The target was a bacterial acylphosphatase, with the sequence: MATKHLLISGRVQGVGFRYTALHEAQRLGVTGWVMNEPDGSVRLVAQGPESAVAALEAWCREGPSGAVVQKVQVSVLDTHEVFPEFGIRC

The starting minibinder had the sequence: SNKAKLKVESAAEFIDNLNDFTGNAKAVKAQVKDKRARKLLQKIIDVVKKNRKPSKYIKDAALNFIKEVQKVNLTEKFRLDLVELASLIAQNA

Predicted structure:
């Protein structure tokens, strides 16, 4: 089980990133959340089996067809918080 | 009073969904040369821009788009992303 935090930069808002990330996370069995940041980036927390979290991270580096991902900053979270599902945050 | 607040909040969420869909559809259209595909994309973009509330009309338009997008020349990734986003519109309309 791993928990990772991703900060995704580029043309990543207004192109369906959050909604397609939600679908992809559900398909992979990954929990956590995704949100738009005021600076135009997308922030995502992914929790699950290491292979599933890695697969979602790989998807995020491409994003939906409308996105142009320029950078993905990844950190491992040392947290006790358990996310029961994957959701979109405000 | 509470119904009015829920409708406003729901409308804002629905508009957010519409804007993400049109943003994706515009980005795909800019990368696609096929005239039939471009026409289909432009048509749904125009419908979504003019219809900003949940309704049977926008729901039927999204469902029809999902059917028609299977018939045009697009990459599988473009099609799947568009179908996913249009399905959310149909579900929430």
């Amino acid at each position: 089980m791993a928990t990772k935090h991703l900060l995704i930069s580029g043309r990543v808002q207004g192109v369906g990133f959050r909604y397609t990330a939600l679908h992809e996370a559900q398909r992979l069995g990954v929990t956590g959340w995704v949100m738009n940041e005021p600076d135009g980036s997308v922030r995502l927390v992914a929790q699950g089996p290491e292979s599933a979290v890695a697969a979602l991270e790989a998807w995020c580096r491409e994003g939906p067809s409308g996105a142009v991902v320029q950078k993905v900053q990844v950190s491992v979270l040392d947290t006790h918080e358990v996310f029961p599902e994957f959701g979109i945050r405000c | 009073s509470n119904k009015a607040k829920l409708k406003v909040e729901s409308a804002a969420e629905f508009i957010d969904n519409l804007n993400d869909f049109t943003g994706n559809a515009k980005a795909v259209k800019a990368q696609v040369k096929d005239k039939r595909a471009r026409k289909l994309l432009q048509k749904i973009i125009d419908v979504v821009k003019k219809n900003r509330k949940p309704s049977k009309y926008i729901k039927d338009a999204a469902l029809n788009f999902i059917k028609e997008v299977q018939k045009v020349n697009l990459t599988e990734k473009f099609r799947l992303d568009l179908v996913e986003l249009a399905s959310l519109i149909a579900q929430n309309a």

All structures and outcomes described here came from computational predictions assessed at the binding interface, and none was measured.

In the first trial, the E84L variant was predicted to bind far more tightly than the starting design. The glutamate, in helix 4 of the binder, had lain against target H23 and hydrogen-bonded to it. Leucine gave up that bond but packed against target Y19 and T20 as well as H23, suggesting that this helical face favored nonpolar coverage over a charged partner. Binder N24 also gained a hydrogen bond to the target S65 backbone. The variant became the parent, the best design so far and the basis for further substitutions.

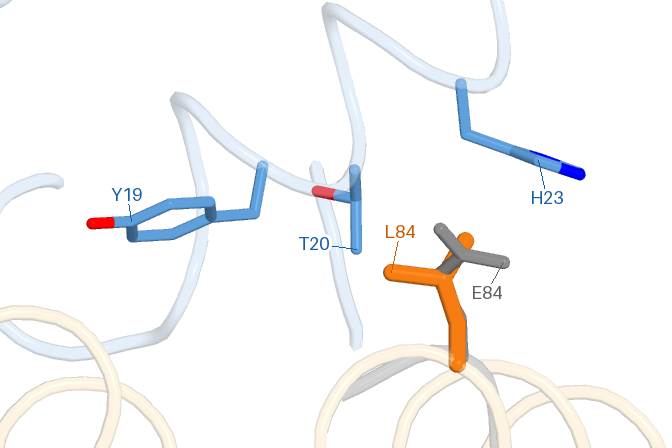
E84L beside target Y19, T20 and H23, with the old side chain in gray, the new one in orange and target residues in blue. Here and below, any dashes link polar atoms that lie close in one sampled model; the text counts only contacts that most of the models share.

For D20I/G23N/D81I, predicted binding deteriorated sharply. In the parent, binder D20 in helix 1 formed a salt bridge with target R18 and a hydrogen bond to the target G16 backbone. Binder D81 in helix 4 hydrogen-bonded to target S65, while binder G23 only grazed target G14 and V15. The variant could not be placed reliably, so the loss of the aspartates' polar contacts was a plausible but unconfirmed cause. The parent was retained.

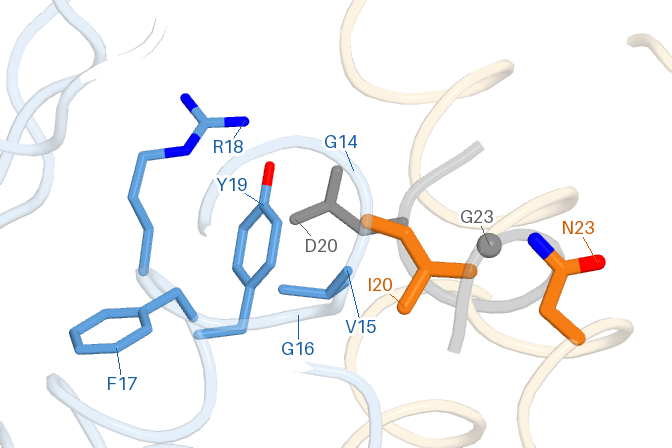
D20I and G23N beside target residues G14 to Y19.

With L6F/V28T/D81V in the sequence, computed affinity was lower, and the set was discarded. Valine at binder position 81 rested against target T20 and P64 but could not reproduce the aspartate's hydrogen bonds to the S65 backbone and side chain. Binder D20 and K77 also lost their bonds to the target backbone. The new phenylalanine only brushed the target and the threonine made no lasting contact, which pointed to D81V without isolating it.

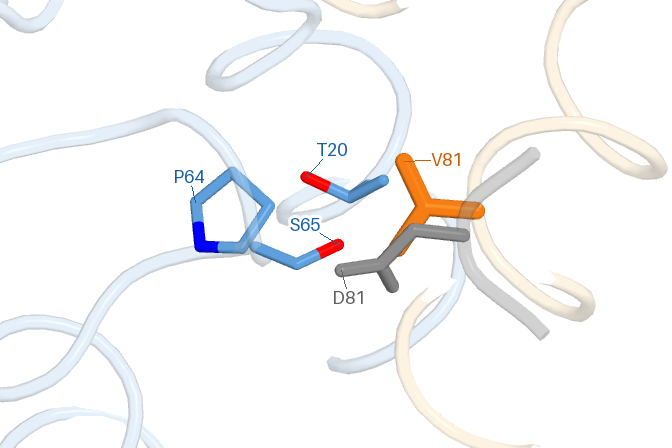
D81V beside target T20, P64 and S65.

The N17L variant was predicted to bind more tightly than the parent. The asparagine in helix 1 had scarcely reached target Y19, whereas leucine packed against it and formed a hydrogen bond to it through the binder backbone. Binder L6, in a loop, also settled onto target Y19 and L22, although binder L84 lost its packing on Y19. The aromatic ring probably favored the nonpolar neighbor, and N17L joined E84L in the parent.

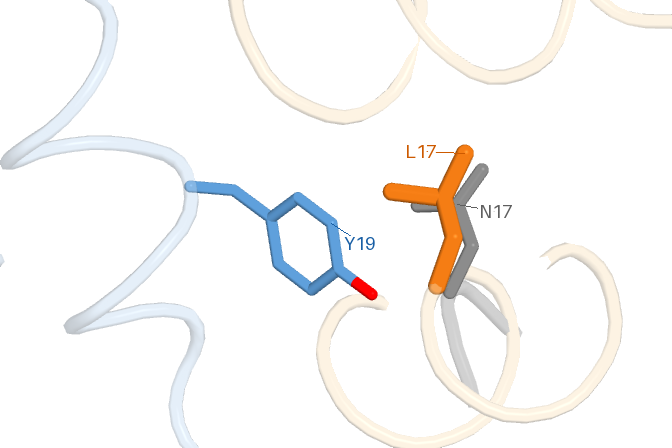
N17L beside target Y19.

For E13V/D16G/L84E, modelled binding weakened greatly, leaving the parent in place. Glycine removed the salt bridge from binder D16 to target R18 and its hydrogen bond to Y19, and binder L6 lost its packing. A new backbone hydrogen bond from binder V13 to target Y19 did not compensate. Because L84E reversed the favorable first substitution, it probably contributed, and the separate cost of D16G remained unknown.

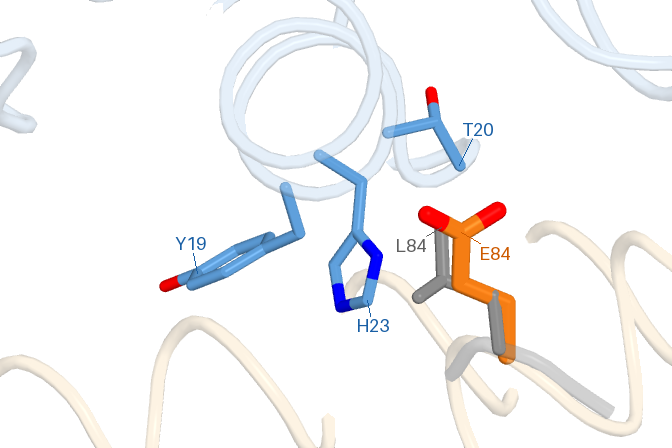
L84E beside target Y19, T20 and H23.

Once K3L was introduced, predicted affinity stayed about the same. This binder loop position exchanged a glancing contact with target Q26 for an equally faint one with H23. Binder A4 gained packing against target L22 without evident benefit, and the substitution was not adopted.

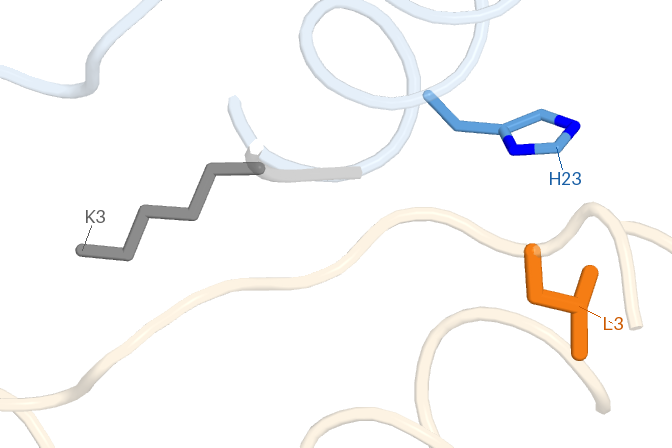
K3L near target H23, with the old binder superimposed on the new pose.

The D20F variant was predicted to bind far less tightly than the parent and was rejected. No reliable binding arrangement emerged, so only the old contacts could be interpreted. The aspartate had fitted against target G14, G16 and Y19 while engaging both the G16 backbone and the charge of R18. A phenyl ring could supply neither polar interaction and may also have been too bulky.

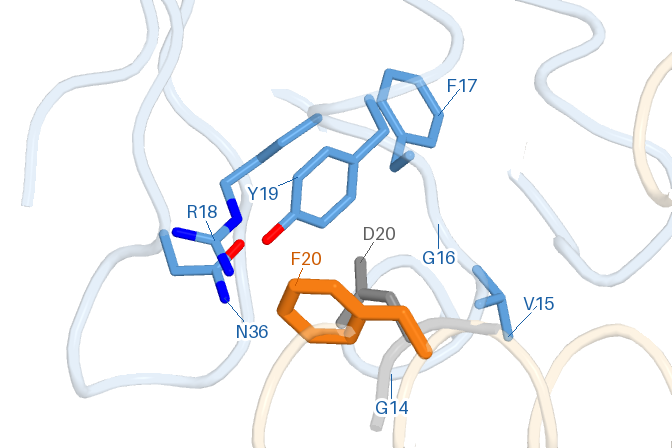
D20F among target residues G14 to Y19 and N36.

For F78Y, computed binding persisted essentially unchanged, and the parent was kept. Both aromatic side chains packed from helix 4 against target S65, and the added hydroxyl found no hydrogen-bonding partner on the target.

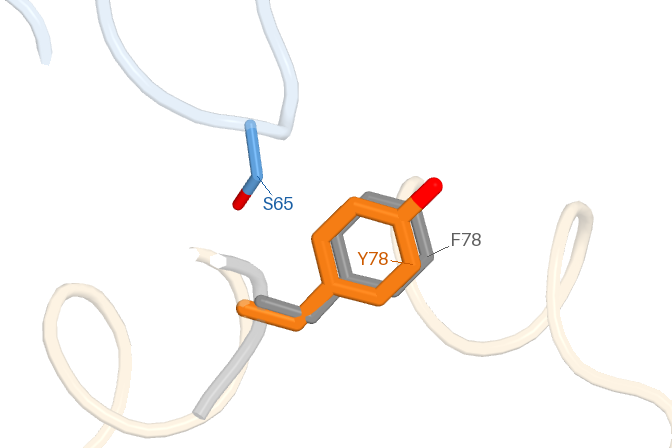
F78Y beside target S65.

With D81G in place, expected affinity was much lower. Glycine made no stable target contact, forfeiting the packing on P64 and the hydrogen bonds to S65. Binder K77 gained a salt bridge with target E62 but lost its hold on G63 and P64. The aspartate thus appeared to secure helix 4 against this target loop, and it was retained.

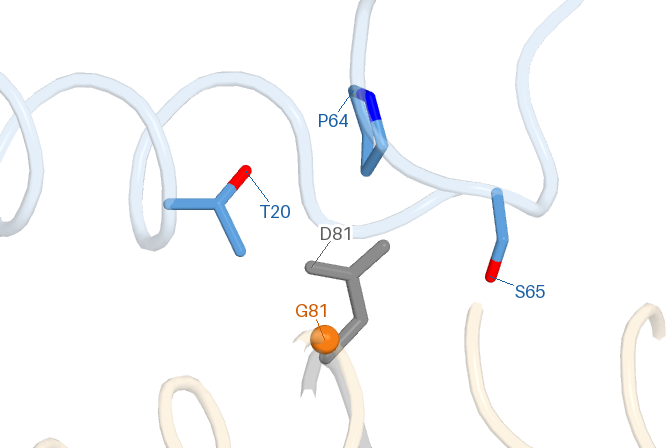
D81G beside target T20, P64 and S65.

The L85E variant bound far less tightly than the parent in the prediction and was set aside. Leucine in helix 4 had packed against target G16 and Y19, whereas glutamate kept only Y19. Despite some new contacts nearby, binder D20 lost its packing on target G16, and binder N24 its hydrogen bond to the target V15 backbone. A carboxylate was probably costly to shield from water at this site.

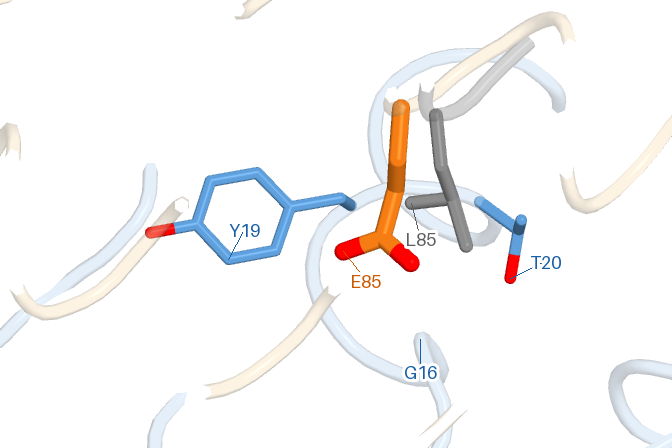
L85E beside target G16, Y19 and T20.

For N24L, predicted binding held roughly steady, and the parent was unchanged. Leucine preserved the packing of helix 1 against target V15 but lost the hydrogen bond to its backbone. That bond apparently offered little net advantage over nonpolar contact.

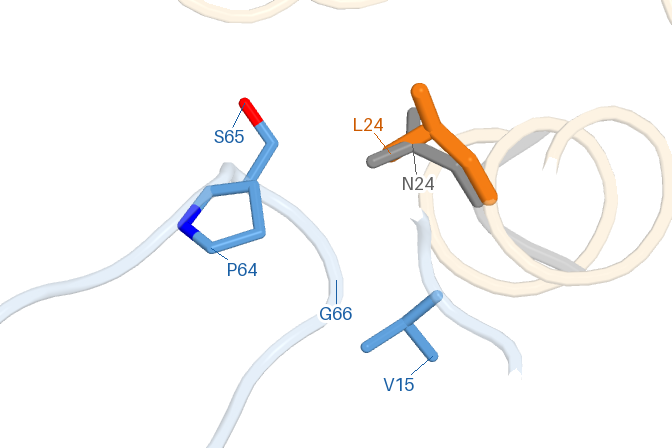
N24L among target V15, P64, S65 and G66.

Once L85H was in the sequence, computed affinity fell steeply, and the variant was dropped. Like glutamate, histidine kept contact with target Y19 but not G16, and the same contacts of binder D20 and N24 disappeared. A new hydrogen bond from binder D20 to the target G14 backbone did not offset this. Negative charge alone could not explain both results, which suggested a need for leucine's nonpolar character or shape.

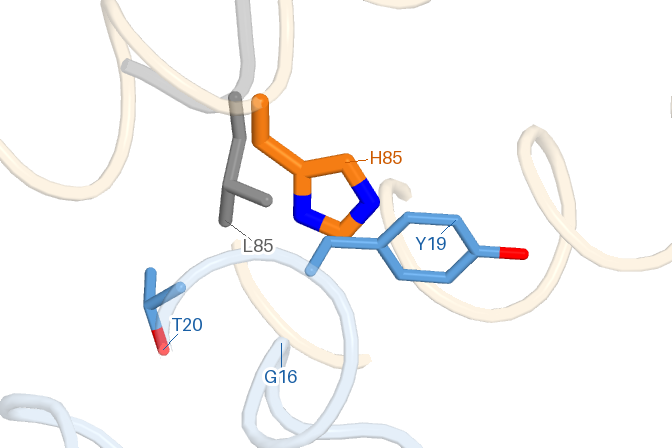
L85H beside target G16, Y19 and T20.

The K3Q variant was predicted to bind about as tightly as the parent and was not kept. Glutamine, like leucine earlier, merely skimmed target H23 instead of Q26, consistent with a peripheral and tolerant position.

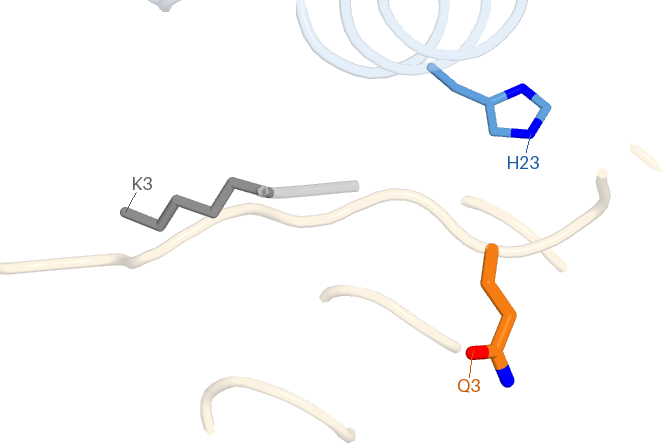
K3Q near target H23, with the old binder superimposed on the new pose.

For L17V, modelled binding was about the same, so leucine remained. Valine still packed against target Y19, though without the backbone hydrogen bond. The earlier gain from N17L therefore probably owed more to nonpolar packing than to that bond.

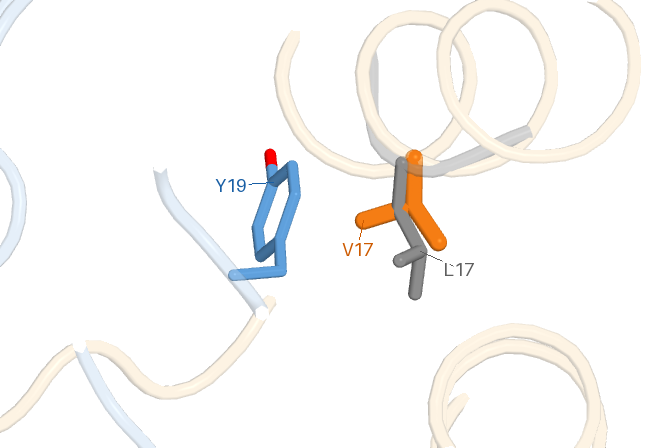
L17V beside target Y19.

With D20T/V28W/F78Y, predicted affinity was far lower, and the parent stood. Threonine at binder position 20 retained only the packing on target Y19, losing the salt bridge to R18 and the hydrogen bond to G16. Tryptophan added packing against target S65 and G66, but binder N24, A27 and L85 each lost packing contacts. Since F78Y alone had been neutral and every replacement of D20 had accompanied a large decline, D20T was the likeliest cause, although the bulky tryptophan could have contributed.

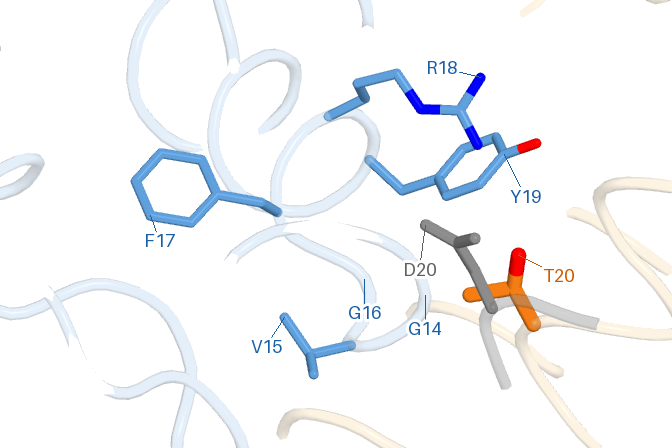
D20T beside target residues G14 to Y19.

The K3L/F78Q/L84I variant was predicted to bind more tightly than the parent and replaced it. Binder Q78 kept the packing on target S65 and added a hydrogen bond to it through the binder backbone, while I84, like leucine, covered target T20 and H23. Binder A4 and D81 gained packing on target L22 and T20, respectively, as binder K77 lost its packing on target S65. K3L alone had been neutral, hinting at a role for F78Q or L84I, but neither was tested separately.

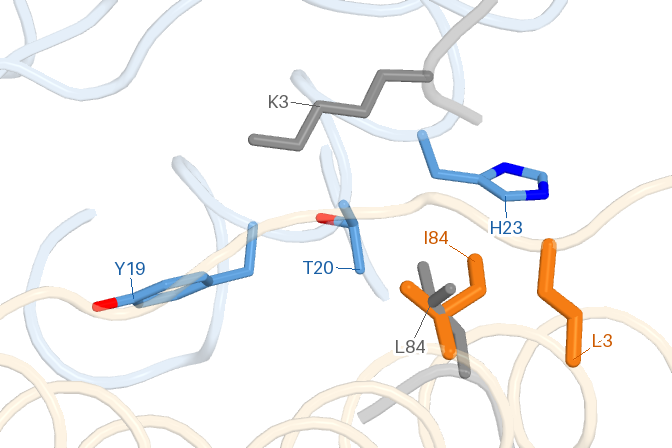
L84I and K3L with target Y19, T20 and H23.

The best design overall carried K3L/N17L/F78Q/E84I relative to the start and was predicted to bind far more tightly, with a confidently modelled interface. Its sequence was: SNLAKLKVESAAEFIDLLNDFTGNAKAVKAQVKDKRARKLLQKIIDVVKKNRKPSKYIKDAALNFIKEVQKVNLTEKQRLDLVILASLIAQNA

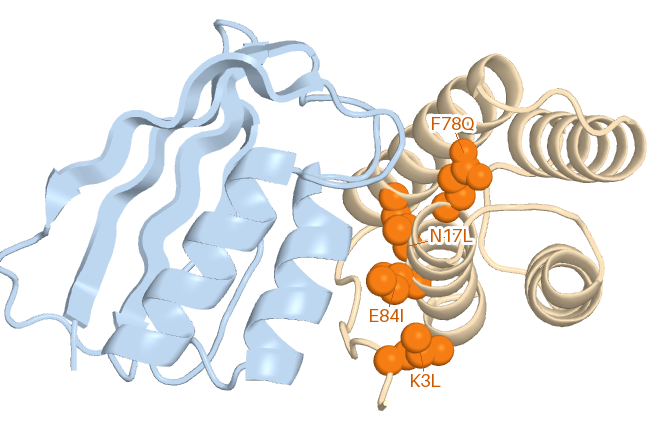
The whole final complex, with the target in pale blue, the binder in pale orange and side chains that differ from the start as orange spheres.

Taken together, the predictions favored a binder that met the target's loops with short acidic side chains and its helical face with aliphatic ones. Aspartate was preferred at binder position 20, against target R18 and the G16 backbone, and at position 81, against target P64 and S65. Binder D16 also paired with target R18, although its contribution was never isolated. The favored nonpolar residues were leucine or isoleucine at binder position 84, over target T20 and H23; leucine or valine at position 17, against target Y19; and leucine at position 85, against target G16 and Y19. Binder positions 3, 24 and 78 tolerated the replacements tried, with glutamine at 78 forming part of the best combination. The predictions argued against replacing the aspartate at 20 or 81, placing glutamate at 84, or introducing polar or charged side chains at 85.